The target is nicotinamidase from Porphyromonas.

Target sequence: MNILLIVDPQYDFIDGTLPVPRAREGMDRLAKVLPDMSIDHIIITMDAHTIDHCSFKAQGGLWPAHCVKYSPGAAIDSNLFEAVATRVSKHHTPITYIEKATSQDRDEYSAFTTSYPRIMDNADIIYVAGIAGDVCVHTSVGDLVRQGLGEKMCVVTDACPSLDGGEKLSALISESGLQQTTTTSLPLNH

Starting minibinder sequence: MSEEEKKFEELYEEALELAEKLKKKDPNSKEYQFAKPYRENAFAYYFMGEYEKAIELLEEVLS

This is the structural model for those sequences.
């Protein structure tokens, strides 16, 4: 089976309070191909912060306030949401949502620090996309590689918009020997 | 199916119809832009099994 992991495809990282360069384009490229991707399960991670989360500048953190749980900014991007809904209607693909960074006093870039969904053990390929390629995507991939999933992972590089233009994620792909592809090269169902 | 799941499905259908009407009228309206993220949040929390919260989010968009 094949899995699509989408890291933090949330409004605040695209058009909201913490926009990542070219995140709109990256998520739109993913949304365009998602209905026809050769995948059997979708996993979506989400930042779901308290209003006073330690990662926010007002609390001494690095970031502007973003992805407050239940807020509009924490919602999944509308174009991607519509592509997911089309996928479910067309193929009945299962979806798993995973919240992270939910405690006021703990920041987490990855949902996979100590564990991962066991469905990933059944994957032949885990496609990885999301925001930001050099932050939450990088950390999530690193944690999954550390836990033995590296040979299954395939990074969708034109759907991982980054603050640094892709340098850190590219280095991780090379150093860990990970597979990579683009939204224009993906296997599609016809 | 539970009463909460049935209520969610009814409200979700109403929210989809409202959003489609708002989109046809003016896709750039504040009303449409408000409705979208609450619908999307509700969908996510429904799949996570947080049915009461998902219903609350849909009621926000329909009120």

All structures and binding outcomes here are computed predictions, and none has been checked by experiment.

The first round makes three edits in the binder's second helix: K to N at position 36, N to Y at position 41 and Y to Q at position 45. K36 rests on target S78, while N41 touches target A75 and hydrogen-bonds to the backbone of Y70 and S71. Y45 lies against target K69 and Y70 and hydrogen-bonds to E99. The variant is predicted to bind worse, so the starting sequence remains the working design. No reliable bound structure emerges. Tyrosine may be too large to replace asparagine against the target backbone, but the edits cannot be judged separately.

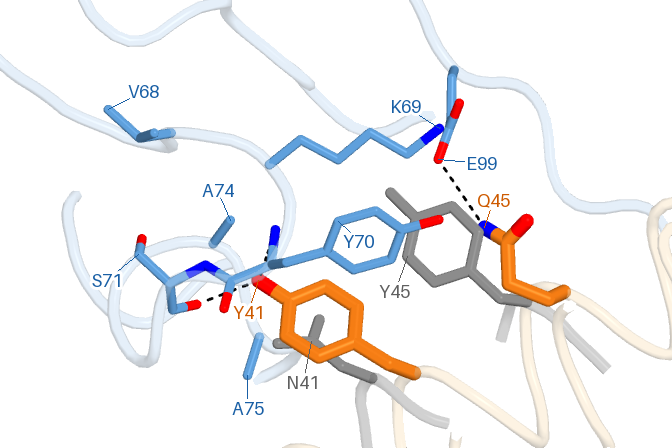
N to Y at position 41 and Y to Q at position 45, with old side chains gray, new ones orange and target residues, including Y70, S71 and E99, blue. Only one of the repeated predictions is pictured each time, with dashes for its possible hydrogen bonds; the discussion ignores those that don't recur across predictions.

The next round changes E to S at position 40, Y to W at position 45 and F to L at position 47. Binder E40 hydrogen-bonds to target Y11 and S78 and touches F81, Y45 bonds to target E99, and F47 leans on target Y97. This combination ranks worse and is dropped. Its placement is uncertain, though lost hydrogen bonds or a lost aromatic contact could contribute.

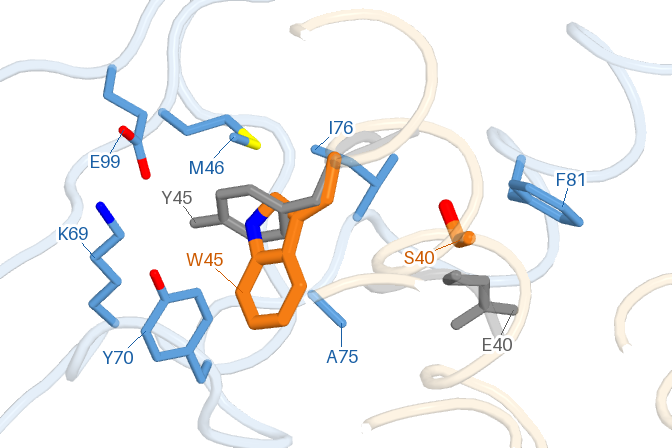
E to S at position 40 and Y to W at position 45, overlaid on the earlier pose near target Y70, F81 and E99.

In the binder's third helix, K53 lies against target Y70. Changing K to Q at position 53 is predicted to impair binding, and lysine stays. The variant cannot be placed dependably. Lysine's long, positively tipped chain may suit the tyrosine ring better than a shorter, neutral amide does.

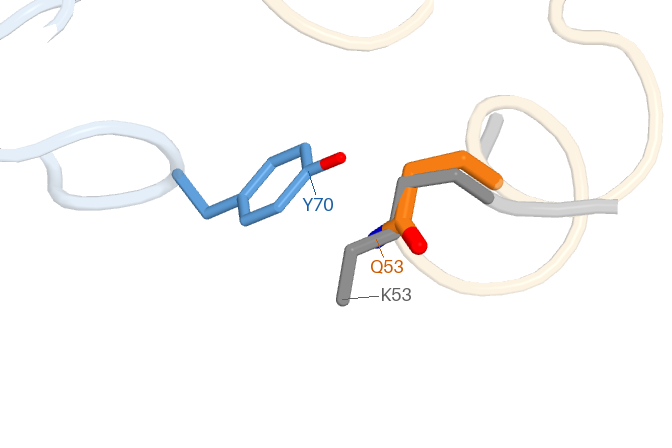
K to Q at position 53, beside target Y70.

Round four changes A to L at position 44, where the binder's methyl group meets target M46 and Y97. The result is inferior by the score and is set aside. There is no trustworthy pose to inspect, but the space between helix and target may be too tight for leucine.

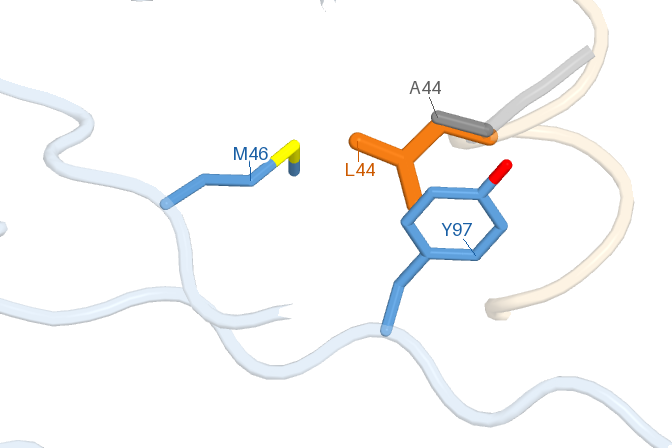
A to L at position 44, superimposed on the earlier pose with target M46 and Y97.

Binder P37, in the second helix, touches target Y11 and P72. With P to R at position 37, the variant is predicted to bind better and becomes the working design. Arginine keeps both contacts, reaches target A75 and forms a salt bridge with target D15. These additions apparently outweigh two losses elsewhere: the salt bridge from binder R39 to target E82, and the hydrogen bond from binder E50 to target Y70.

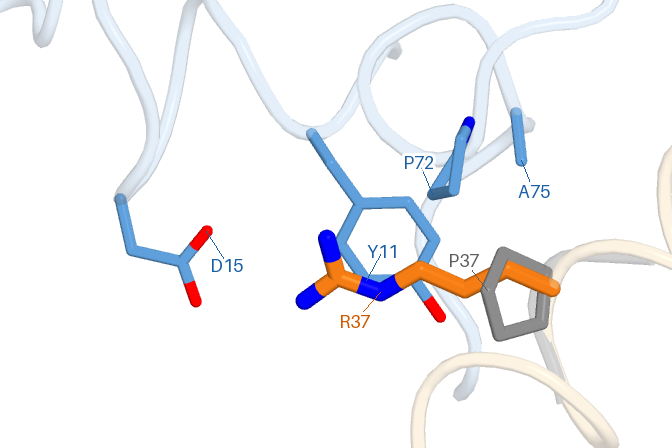
P to R at position 37, among target Y11, D15, P72 and A75.

Further along that helix, M48 contacts target M46, Y97 and E99. The edit M to F at position 48 is computed to be unfavorable and is not kept. The binder shifts, and the new ring sits against target I76, F81, I95 and Y97. Some contacts form elsewhere, but binder K36 leaves target S78, E40 leaves target F81, and N41 loses its bond to the target Y70 backbone. Accommodating a rigid ring seems to pull the helix away from its other partners.

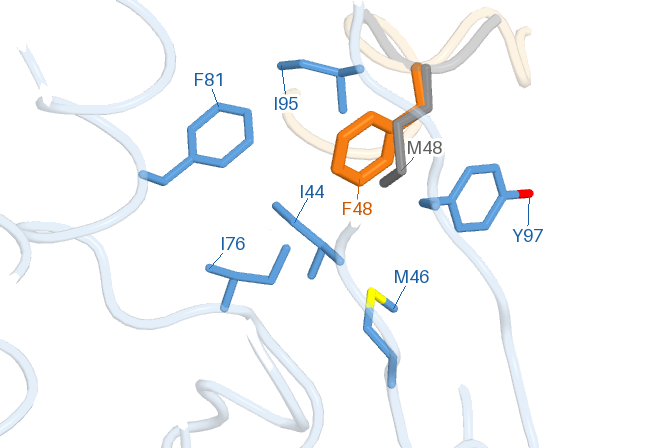
M to F at position 48, with the old binder laid onto the new pose near target I76, F81, I95 and Y97.

Round seven combines F to Y at position 43, A to M at position 44 and K to F at position 53. Binder F43 touches target F81 and A85, A44 touches target Y97, and K53 touches target Y70. The variant ranks far worse and is discarded. In a shifted pose, M44 meets target F81, E82 and A85, while Y43 and F53 find no lasting partner. Binder K36, R37 and E40 also lose contacts. Crowding at position 44 would agree with the leucine result, although any of the edits could be responsible.

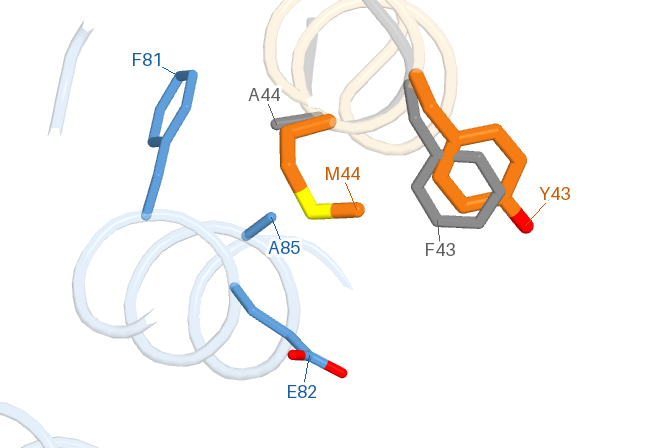
A to M at position 44 and F to Y at position 43, with the old binder laid onto the new pose beside target F81, E82 and A85.

The following round spans all three binder helices, with Y to R at position 12, Y to D at position 38 and L to V at position 57. Y12 only grazes target F81, Y38 rests on target P72, and L57 meets target Y70. Predicted binding is far worse, and the working design stands. No clear docking arrangement appears. Trading aromatic rings for charges and shortening a leucine might disturb both the interface and the binder's own packing.

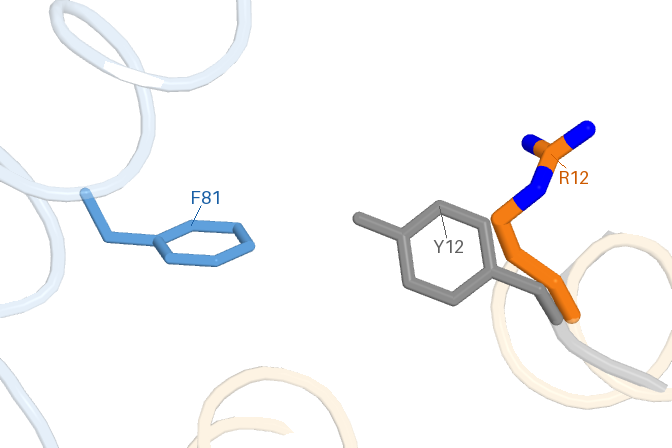
Y to R at position 12, overlaid on the earlier pose next to target F81.

Round nine changes E to Q at position 40, where the binder's glutamate hydrogen-bonds to target Y11 and S78 and touches F81. The edit is predicted to impair binding and is rejected. Glutamine retains only the F81 contact. Since the two side chains are nearly the same size, the likely difference is that a carboxylate accepts hydrogen bonds from the two hydroxyls more readily.

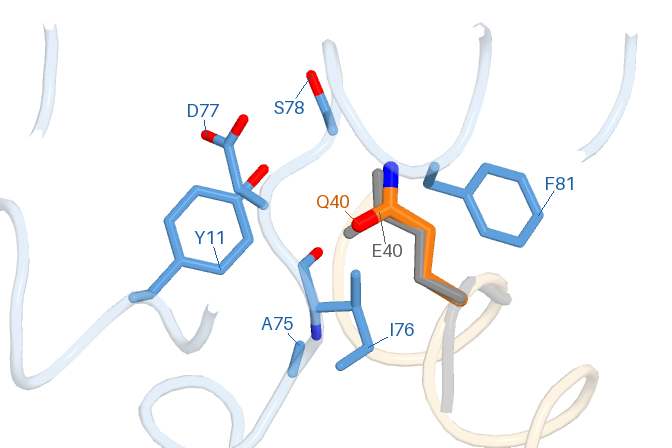
E to Q at position 40, with target Y11, S78 and F81.

Next come F to M at position 43, F to W at position 47 and K to A at position 53. Binder F43 covers target F81 and A85, F47 covers target V88 and Y97, and K53 meets target Y70. By the score this variant is far inferior, so none of it carries forward. Its pose is unresolved. Reshaping both aromatic contacts while removing the lysine plausibly costs too much packing.

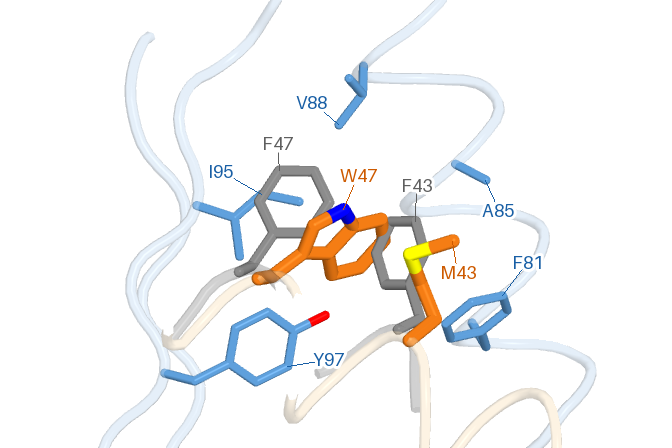
F to W at position 47 and F to M at position 43, near target F81, A85, V88 and Y97.

Binder Y38 lies on target P72, a common pairing of an aromatic ring with proline. Changing Y to W at position 38 is computed to be strongly unfavorable, and tyrosine is retained. No convincing complex is obtained. Tryptophan is also aromatic, so the ring's size or shape, or tyrosine's hydroxyl, probably matters here.

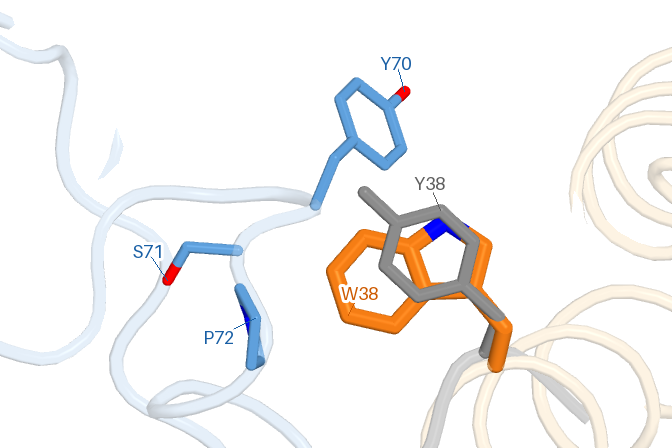
Y to W at position 38, beside target Y70, S71 and P72.

Round twelve brings E to R at position 40, N to R at position 41 and F to L at position 43. Binder E40 bonds to target Y11 and S78, N41 bonds to the backbone of target Y70 and S71, and F43 touches target F81 and A85. The variant is predicted to bind far worse and is dropped. It has no dependable pose. Two long, positive side chains may be unable to reproduce the original hydrogen bonds, though their effect cannot be separated from the leucine's.

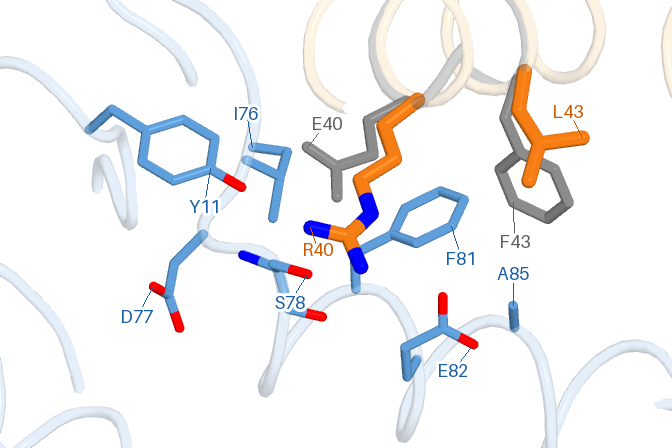
E to R at position 40 and F to L at position 43, placed on the earlier pose with target Y11, S78, F81 and A85.

The edit R to G at position 37 replaces the binder arginine that touches target Y11, P72 and A75 and pairs with D15. It ranks far worse, so arginine remains. The binding geometry becomes uncertain. Glycine offers neither proline's packing nor arginine's reach and charge, and its flexibility may also loosen the helix.

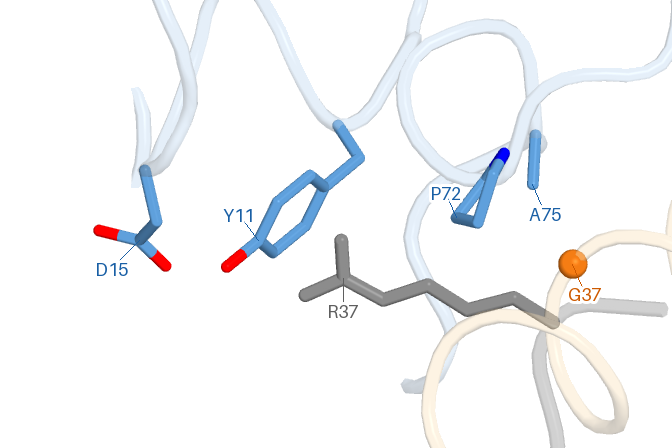
R to G at position 37, among target Y11, D15, P72 and A75.

Round fourteen changes M to E at position 48, where the binder's methionine meets target M46, Y97 and E99. This is predicted to impair binding severely and is not adopted. No pose can be trusted, but glutamate would probably put a negative charge beside target E99 and against a partly nonpolar surface.

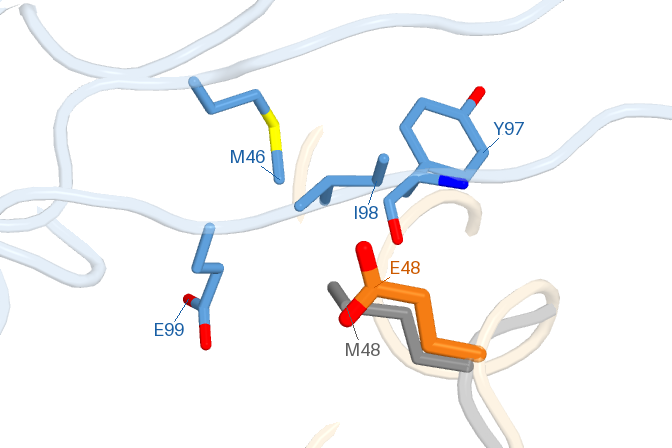
M to E at position 48, overlaid on the earlier pose with target M46, Y97 and E99.

Binder V61, near the end of the third helix, makes no consistent contact with the target. With V to A at position 61, the variant is predicted to bind far better and becomes the working design. Alanine makes no consistent contact either, so the contacts do not explain the gain. It favors helices more than valine does and may help the binder settle into a suitable shape.

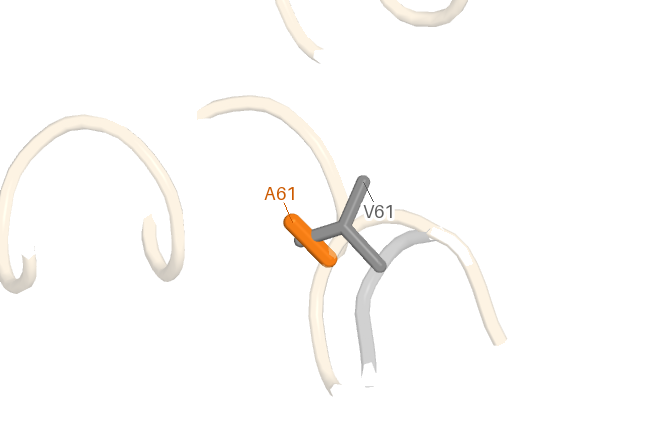
V to A at position 61, with no target residue close enough to draw.

The neighboring binder residue, E60, also has no regular partner on the target. Changing E to I at position 60 ranks worse, and glutamate stays. Isoleucine gains no steady contact, and the salt bridge from binder R37 to target D15 disappears. The effect is presumably indirect.

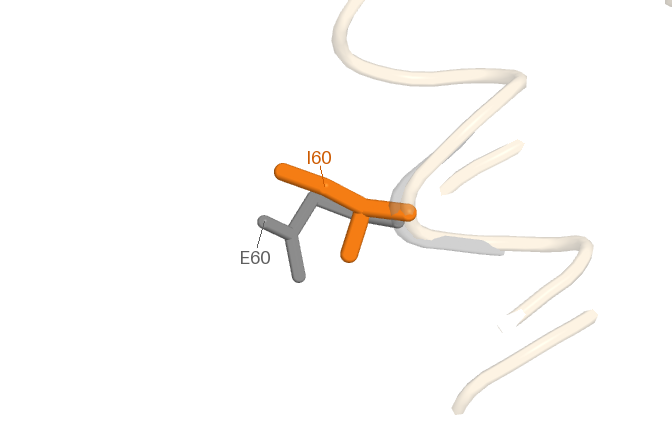
E to I at position 60, with no target residue within drawing range.

Round seventeen changes E to H at position 40, where the binder's glutamate still bonds to target Y11 and S78 and touches F81. The edit is computed to be unfavorable, leaving the working design unchanged. Histidine lies against S78 and F81 but makes neither hydrogen bond. Binder F43 also loses target A85, and F47 loses target V88. As with glutamine, the missing bonds are a likely cost.

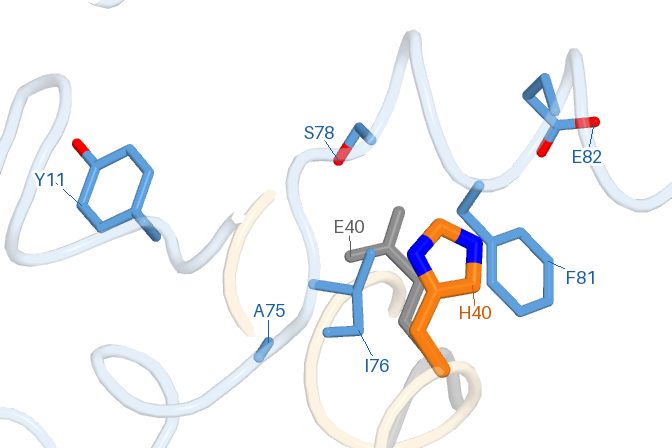
E to H at position 40, near target Y11, S78 and F81.

Another round combines F to Y at position 8, E to H at position 40 and F to H at position 47. Binder F8, in the first helix, has no persistent target contact, E40 has the partners just described, and F47 touches target V88, I95 and Y97. The combination is superior by the score, and all three edits are kept. Y8 gains no steady contact, H40 lies on target S78 and F81, and H47 keeps the phenylalanine's partners. Binder K36 gains a hydrogen bond to target S78, while R37 loses its salt bridge to target D15. Because H40 alone ranks worse, the gain seems to need one or both companion edits, perhaps with the K36 bond compensating at S78.

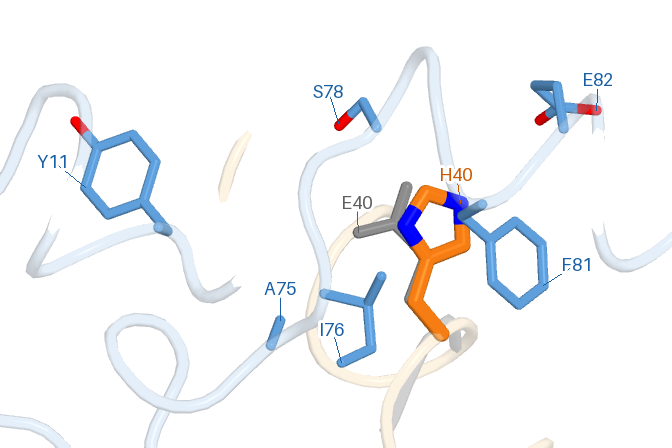
E to H at position 40 within the combined variant, with target Y11, S78 and F81.

This is the best design overall, and it is predicted to bind far better than the start, with a confidently modelled interface. It carries F to Y at position 8, P to R at position 37, E to H at position 40, F to H at position 47 and V to A at position 61.

Final sequence: MSEEEKKYEELYEEALELAEKLKKKDPNSKEYQFAKRYRHNAFAYYHMGEYEKAIELLEEALS

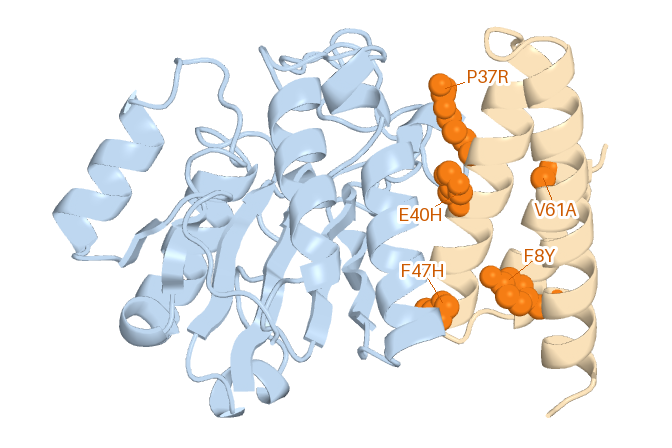
The final complex, with the target pale blue, the binder pale orange and side chains that differ from the start as orange spheres.

Against this target, the predictions favor an interface carried by the binder's second helix. At one end they prefer arginine at position 37, spanning target Y11, P72 and A75, and tyrosine at 38 on target P72. Position 40 favors glutamate when changed alone, and histidine is favored only together with Y8 and H47. The best model also keeps hydrogen bonds from binder K36 to target S78, N41 to the target backbone and Y45 to target E99, along with rings at 43 and 47 over target F81, V88, I95 and Y97, though none of these positions is tested singly. A small alanine at 44 and a flexible, uncharged methionine at 48 suit the surface around target Y97. In the third helix, the predictions favor lysine at 53 against target Y70 and alanine at 61, away from the interface. They disfavor glycine at 37, tryptophan at 38, glutamine at 40 or 53, bulk at 44, phenylalanine or glutamate at 48, and isoleucine at 60.